Fitting a nanobody to the HPr surface

How does a protein cover an oily patch that is bordered by positive charge? That is the problem posed by this site on the phosphocarrier protein HPr from Eubacteriales. Hydrophobic side chains gain from being buried, while the lysines and arginines beside them need water or polar partners. The binder, a nanobody, has to accommodate both.

Target sequence: MKEFTYQIREQNGIHARPAAQLVKEAQKFSSDLTVEKDGRSANLKKLFALMALNVRCGDKVVLSVSGPDEQNAMQSLKTFFQEYL

Starting nanobody: QVQLVESGGGLVQAGGSLRLSCAASGRTFRRYDFGWFRQAPGKEREIVGAIDVSGGDIYYADSVRGRVTISRDYAQNTVYLQMNSLKPEDTAVYYCAAFFPRSSSSNLPIDKLLYWGQGTQVTVSS

Folding the sequences together gives this model.
Amino acid sequence: MKEFTYQIREQNGIHARPAAQLVKEAQKFSSDLTVEKDGRSANLKKLFALMALNVRCGDKVVLSVSGPDEQNAMQSLKTFFQEYL
Amino acid sequence: QVQLVESGGGLVQAGGSLRLSCAASGRTFRRYDFGWFRQAPGKEREIVGAIDVSGGDIYYADSVRGRVTISRDYAQNTVYLQMNSLKPEDTAVYYCAAFFPRSSSSNLPIDKLLYWGQGTQVTVSS
Repeated sequence: MKEFTYQIREQNGIHARPAAQLVKEAQKFSSDLTVEKDGRSANLKKLFALMALNVRCGDKVVLSVSGPDEQNAMQSLKTFFQEYL
Repeated sequence: QVQLVESGGGLVQAGGSLRLSCAASGRTFRRYDFGWFRQAPGKEREIVGAIDVSGGDIYYADSVRGRVTISRDYAQNTVYLQMNSLKPEDTAVYYCAAFFPRSSSSNLPIDKLLYWGQGTQVTVSS
């Protein structure tokens, strides 16, 4: 299992467009991928669950990855968050 | 491909109730997750709640939790949003969205995975 904490910089947070792109990226991996905000978590392969977290600019989130391809999945998520969020 | 048509919006007094419907047409209705969104003037579109392909996972935004219920009818290809205890801040255009969650790898653009209806206006007067 790997974890990564990130503070969101995108002005509109994780809104529909970046959320859908993130979910597409997450669906490439067999590992379990989750994001947590304020003690609530969402499966990163489920678009509307992710959007229901209502992640805003300035929020700190914890990404968690566990599974057979967790190293590659975490690297992909880090890159996505750092480039787009 | 899927087409979505919302209905059931209108003018209602604060404290009232409305039931919105999202009729879906096209093949594979049962393969989609569905969400309800709303957009007030000058604001970003925000999720209200969602229901997955199985109907087993249902999510609600904090701003409406306890006041709304989402359900889906696989026989009628329809998703519902029951809204109770409506407040003036619930005034918005309400959109239905469908997302195809089972793309394992794809060069497909987002507009082939995520579909939106045209919206239905809900106005809550004080």

Numbering is sequential along each chain, with no antibody scheme applied. Nothing here is measured in a lab: structures and outcomes alike are computed.

The oily patch includes the target's Leu47, Phe48 and Met51, and the charged border includes Arg17, Lys24, Arg40 and Lys46. The nanobody meets it with its framework and its three variable loops, CDR1 to CDR3. At each step a script makes two mutations in the reference, the best design so far, which is replaced only by an improvement.

Step 1. The first mutations, p.Ser103Thr/p.Leu108Tyr, both lie in CDR3. Ser103 has no lasting contact with HPr, and Leu108 forms a backbone hydrogen bond to the target's Lys24. Predicted binding is essentially unchanged, and the starting design remains the reference. Thr103 is no more engaged than the serine, and Tyr108 keeps the bond, as one might expect of a main-chain interaction.

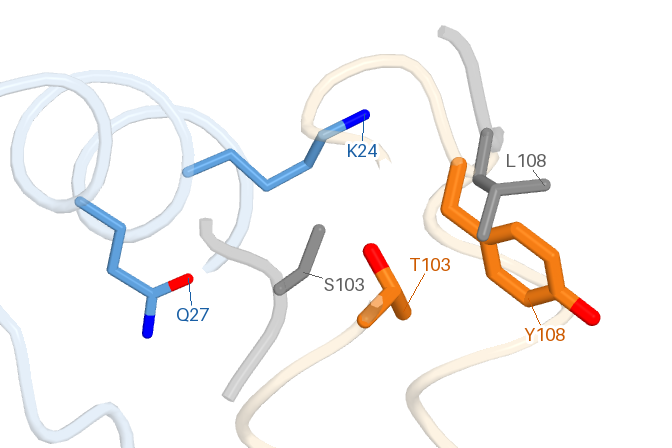
The mutations p.Ser103Thr/p.Leu108Tyr near target Lys24 and Gln27, with old side chains in gray, new ones in orange and target residues in blue. Only one of the repeated predictions is pictured each time, with dashes for its possible hydrogen bonds; the discussion ignores those that don't recur across predictions.

Step 2. In p.Asp33Gly/p.Ser104His, the CDR1 aspartate being replaced rests against the target's Phe48, while the CDR3 serine has no regular partner. The variant is predicted to bind more weakly and is dropped. The model cannot place it reliably, so there are no new contacts to read. Glycine may leave a gap beside Phe48, though the histidine could also contribute.

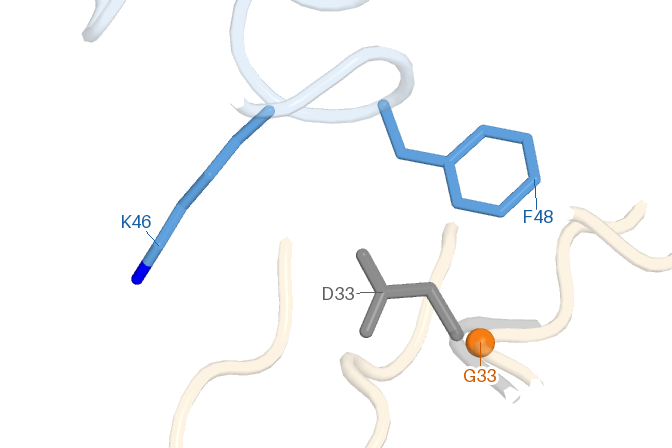
The p.Asp33Gly site with target Lys46 and Phe48.

Step 3. Next comes p.Ser104Lys/p.Ser106Ala in CDR3, where Ser104 stays clear of HPr and Ser106 only grazes its Lys24. The prediction hardly moves, so the reference stands. Lys104 finds no stable partner, Ala106 settles against the target's Lys28, and the binder's Ile110 loses touch with Lys24. This stretch of the loop seems fairly tolerant.

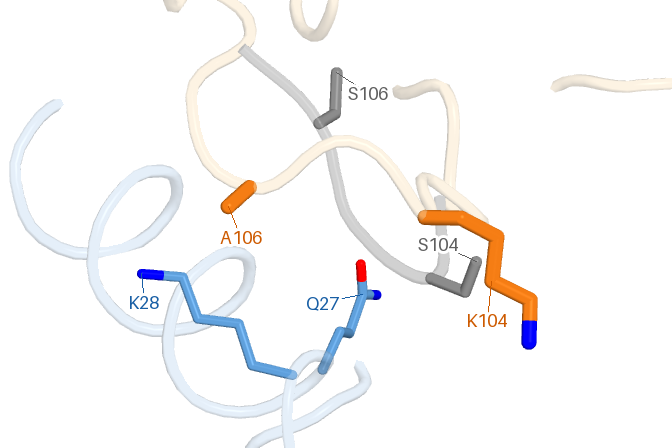
The mutations p.Ser104Lys/p.Ser106Ala with target Gln27 and Lys28.

Step 4. With p.Gly35Thr/p.Tyr59Met, the changes fall on a CDR1 glycine that just reaches the target's Phe48 and a CDR2 tyrosine that lies against its Ala49. Predicted binding is sharply reduced, and the pair is discarded. No dependable arrangement of the complex emerges. A branched threonine might crowd Phe48, or methionine might be a poor substitute for the tyrosine.

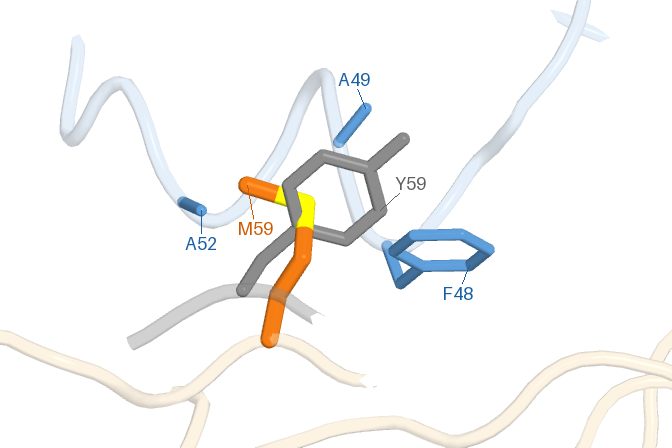
The p.Tyr59Met site with target Phe48, Ala49 and Ala52.

Step 5. The pair p.Ala50Met/p.Ile110Glu alters both sides of the interface. Ala50 in CDR2 touches the target's Phe48, and Ile110 in CDR3 covers the helix residues Ala20, Gln21 and Lys24. By the model, this variant is far less likely to bind, and it is set aside. Its position on HPr is uncertain, but both mutations are plausible causes: methionine needs much more room than alanine, and glutamate brings a charge to a hydrophobic contact.

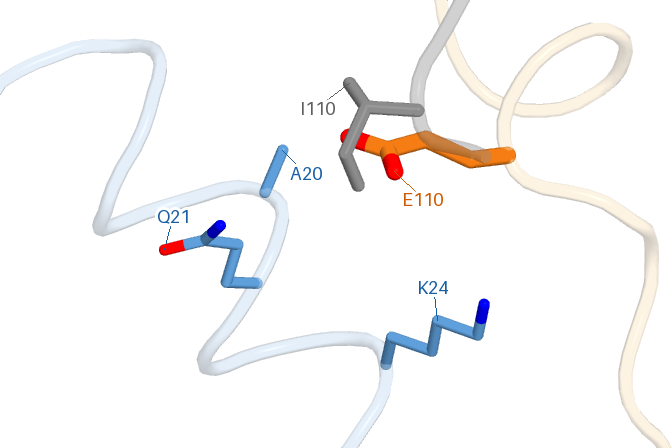
The p.Ile110Glu site with target Ala20, Gln21 and Lys24.

Step 6. Within CDR2, p.Ala50Val/p.Tyr59Phe adds two methyl groups to the residue touching the target's Phe48 and removes a hydroxyl from the one touching Ala49. The design is predicted to bind much more weakly and is not kept. Again the model finds no convincing fit. That such modest changes cost so much suggests tight space at position 50, a need for a polar tip at 59, or both.

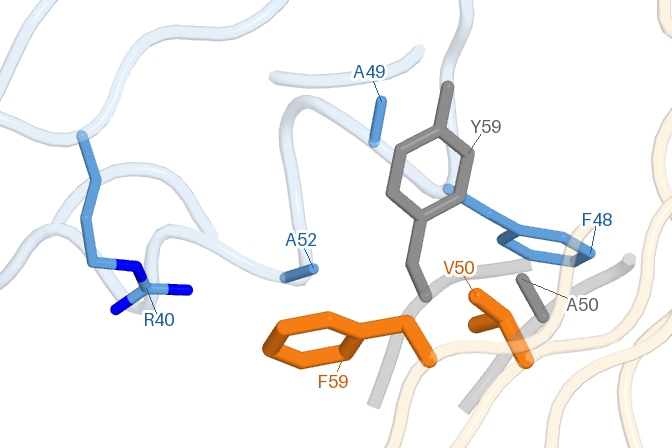
The mutations p.Ala50Val/p.Tyr59Phe with target Arg40, Phe48, Ala49 and Ala52.

Step 7. Back in CDR3, p.Ser105Gly/p.Ile110Val changes a serine with no persistent contact and shortens the isoleucine over the target's Ala20, Gln21 and Lys24. Predicted binding is improved, and this design becomes the reference. Val110 keeps Ala20 and Gln21 but lets go of Lys24, while Gly105 has no steady partner. The contacts do not explain the gain, though a smaller side chain or a more flexible loop might sit more easily on the helix.

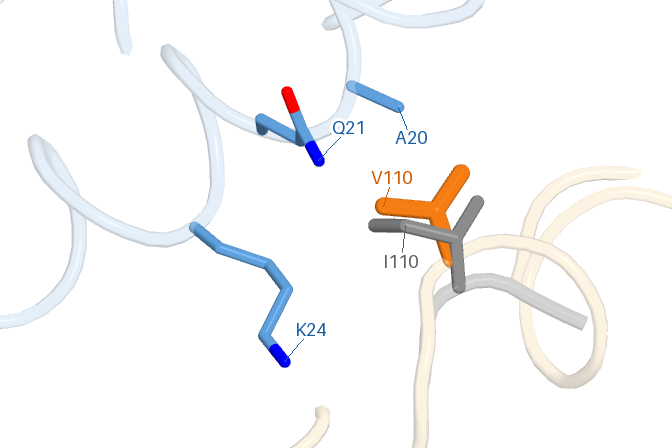
The p.Ile110Val site with target Ala20, Gln21 and Lys24.

Step 8. The mutations p.Asp33Glu/p.Leu108Glu lengthen the CDR1 acid beside the target's Phe48 and put a charge on the CDR3 residue whose backbone bonds to Lys24. The model rates this variant less likely to bind, so the reference holds. Glu33 lies against Lys46 and Phe48 and hydrogen bonds to the backbone of Leu47 and Phe48. Glu108 keeps its backbone bond, but the binder's Leu113 comes away from Lys24. The new contacts look favorable and do not account for the decline.

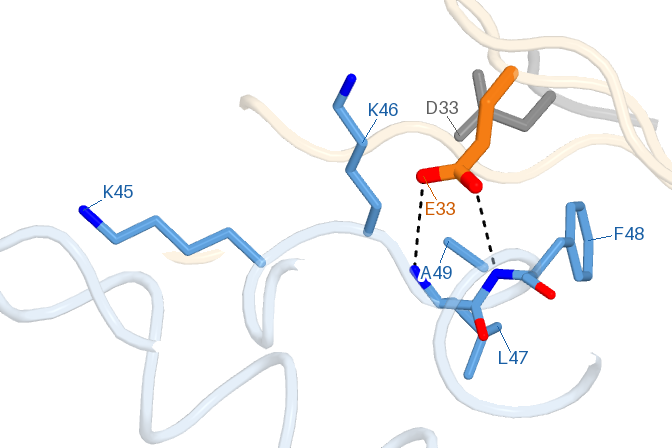
The p.Asp33Glu site with target Lys45, Lys46, Leu47, Phe48 and Ala49.

Step 9. In CDR3, p.Ala98Ile/p.Leu113Ser replaces an alanine at the fringe of the target's Phe48 and a leucine that leans on Lys24. Predicted binding is reduced, and neither mutation is retained. Ile98 gains no real hold on Phe48, while Ser113 hydrogen bonds to Lys24. An exposed hydrogen bond competes with water, so it may be worth less than leucine's contact with the lysine.

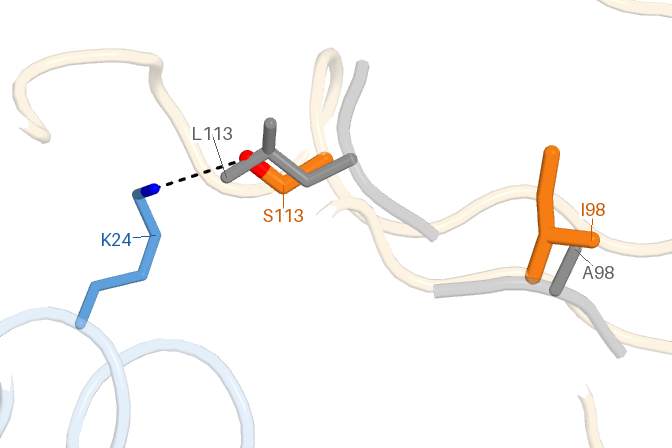
The mutations p.Ala98Ile/p.Leu113Ser with target Lys24.

Step 10. The pair p.Gly35Asn/p.Tyr59Ile revisits the glycine that skims the target's Phe48 and the tyrosine on Ala49. This design is predicted to bind far more weakly and is left behind. The model gives no trustworthy placement. As in step 4, position 35 gains a side chain while 59 loses its ring and polar tip, and the two effects cannot be separated.

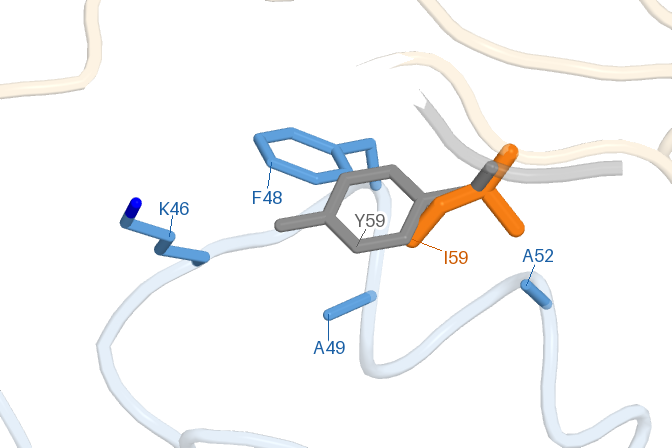
The p.Tyr59Ile site with target Lys46, Phe48, Ala49 and Ala52.

Step 11. With p.Gly35Leu/p.Pro101Asp, the same glycine near Phe48 changes along with a CDR3 proline that has a backbone hydrogen bond with the target's Gln27. Binding is predicted to weaken, and the reference stays. Leu35 reaches Leu47, Phe48 and Met51, while Asp101 only brushes Gln27 and Lys46. Phe48 leaves the binder's Phe37 and Ile47 for Asp52, Asp57 and Tyr59, and Asp52 loses a salt bridge to Lys46. Leucine seems to take up room that Phe48 needs.

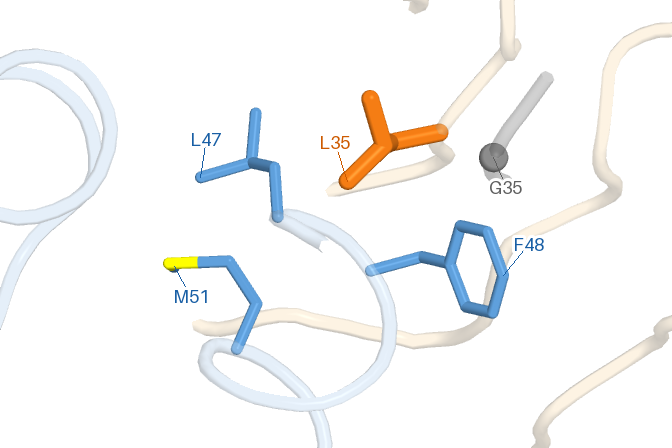
The p.Gly35Leu site with target Leu47, Phe48 and Met51.

Step 12. Next, p.Tyr59Arg/p.Pro101Asn replaces the tyrosine on the target's Ala49 and the proline bonded to Gln27. The variant is predicted to bind more tightly and takes over as the reference. Arg59 lies along Ala49 and Ala52 and hydrogen bonds to the backbone of Ser41, while Asn101 lightly touches Lys46. The binder's Asp33 trades its Phe48 contact for a salt bridge to Lys46, Leu108 loses its bond to Lys24, and Val110 leaves Gln21. Arginine's carbon chain and polar tip plausibly suit this edge of the patch, though the asparagine may share the credit.

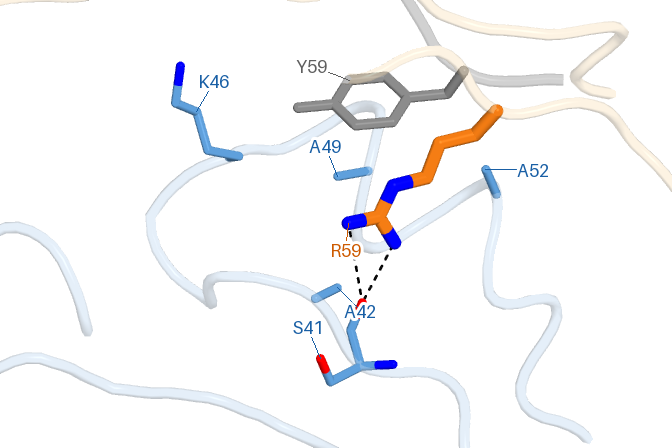
The p.Tyr59Arg site with target Ser41, Ala42, Lys46, Ala49 and Ala52.

Step 13. The residues changed by p.Asp52Pro/p.Leu113Lys now make only glancing contacts, Asp52 in CDR2 with the target's Lys46 and Leu113 with Gln27. Predicted binding is greatly reduced, and the variant is dropped. Pro52 has no sustained contact, and Lys113 hydrogen bonds to Gln27. Removing an acid and adding a base may be costly against so positive a surface, and proline could also distort CDR2.

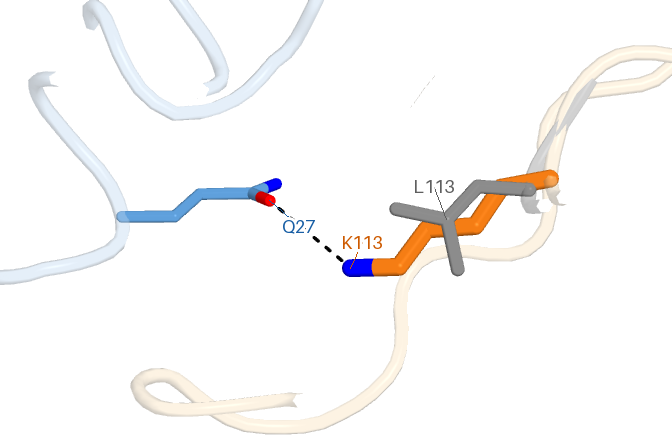
The p.Leu113Lys site with target Gln27.

Step 14. The pair p.Asp33Glu/p.Leu108Glu returns on the current reference, where Asp33 forms a salt bridge with the target's Lys46 and Leu108 only skirts Lys24. Predicted binding is improved, and both glutamates are carried forward. Glu33 lies against Lys46, Leu47 and Phe48 and bonds to the backbone of the latter two, while Glu108 restores the backbone bond to Lys24. The binder's Asp52 closes on Lys46, Asp57 forms a salt bridge with it, and Asn101 bonds to the backbone of Lys45, although Leu114 loses Leu47. The reference differs from that of step 8 only by Arg59 and Asn101, so one or both apparently let these same mutations pay off.

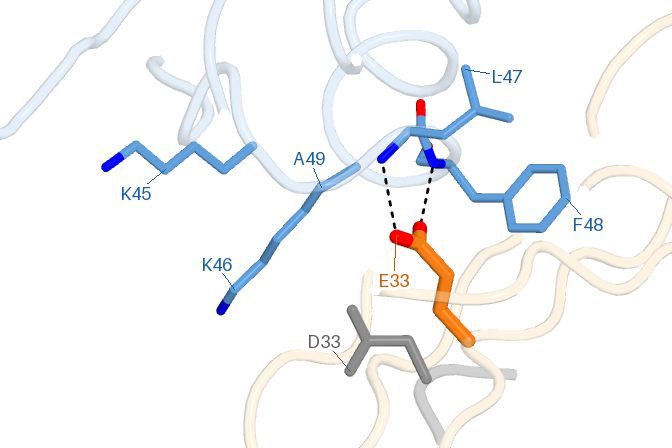
The p.Asp33Glu site with target Lys45, Lys46, Leu47, Phe48 and Ala49.

Step 15. In p.Arg59Leu/p.Ala97Val, the outgoing arginine spans the target's Ser41, Ala49 and Ala52, and the CDR3 alanine touches Phe48. The result is much less likely to bind, by the model, and is not adopted. Leu59 keeps only Ala52, and Val97 still meets Phe48. The binder's Leu114 picks up Ala16, but Glu33 loses its hold on Lys46 and Leu47. Losing the Ser41 bond, crowding Phe48, or both may shift the interface.

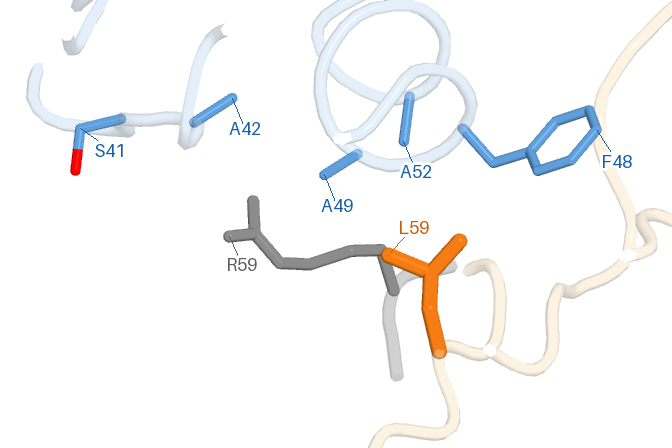
The p.Arg59Leu site with target Ser41, Ala42, Phe48, Ala49 and Ala52.

Step 16. The mutations p.Phe34Tyr/p.Leu114Ala affect a CDR1 residue in marginal contact with the target's Phe48 and a CDR3 leucine pressed against it. Predicted binding falls steeply, leaving the reference in place. Tyr34 stays marginal, and Ala114 no longer holds any contact. Glu33 gains a bond to the Ala49 backbone and Asn101 one to Gln27, but Glu33 slips off Leu47, Arg59 leaves Ala52, and Gly105 loses a backbone bond with Gln27. The likeliest cause is lost hydrophobic cover for Phe48, although the tyrosine is not tested alone.

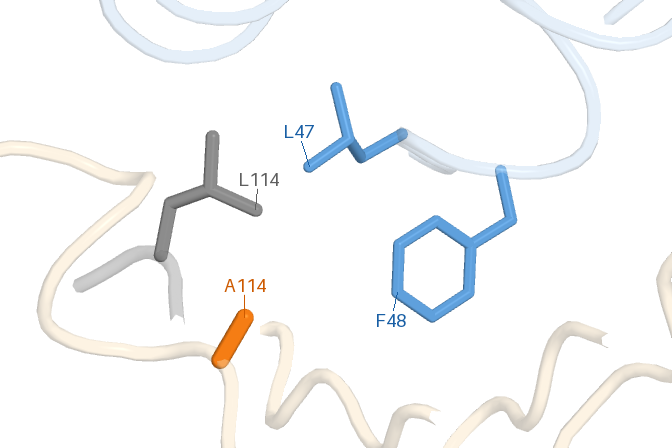
The p.Leu114Ala site with target Leu47 and Phe48.

The best design overall comes from step 14 and carries p.Asp33Glu/p.Tyr59Arg/p.Pro101Asn/p.Ser105Gly/p.Leu108Glu/p.Ile110Val. It is predicted to bind far more tightly than the starting nanobody, and the model is confident of its interface.

Final nanobody: QVQLVESGGGLVQAGGSLRLSCAASGRTFRRYEFGWFRQAPGKEREIVGAIDVSGGDIRYADSVRGRVTISRDYAQNTVYLQMNSLKPEDTAVYYCAAFFNRSSGSNEPVDKLLYWGQGTQVTVSS

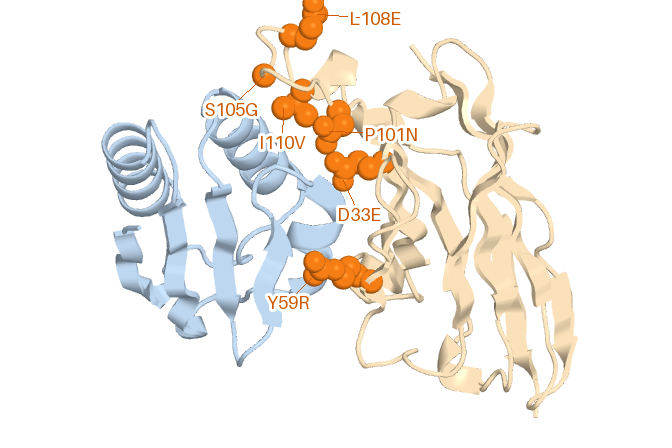
The whole final complex, with HPr in pale blue, the nanobody in pale orange and side chains that differ from the start as orange spheres.

The predictions favor, first, a fitted hydrophobic pocket for the target's Phe48 and its neighbors Leu47 and Met51. The binder's Phe37, Ile47, Phe99 and Leu114 supply the bulk, while Gly35, Ala50 and Ala97 appear to leave the necessary room. On the adjoining helix, Val110 covers the target's Ala20 and Gln21, and Leu113 rests on Lys24.

Around that core, the predictions favor acids facing the target's bases: Asp52 and Asp57 at Lys46, Asp62 at Arg40, and Asp111 at Arg17. They also favor polar groups that reach the target's backbone, with Glu33 at Leu47 and Phe48, Asn101 at Lys45, and Arg59 at Ser41. The binder's own backbone at Gly105 and Glu108 secures Gln27 and Lys24.

The changes to avoid, by the model, are added bulk at 35, 50 or 97, a purely hydrophobic side chain at 59, a charge at 110, and loss of Asp52 or the leucines at 113 and 114. Because every mutation comes paired with another, these are patterns rather than isolated effects. Context matters too: the glutamates at 33 and 108 are favored only once Arg59 and Asn101 are in place.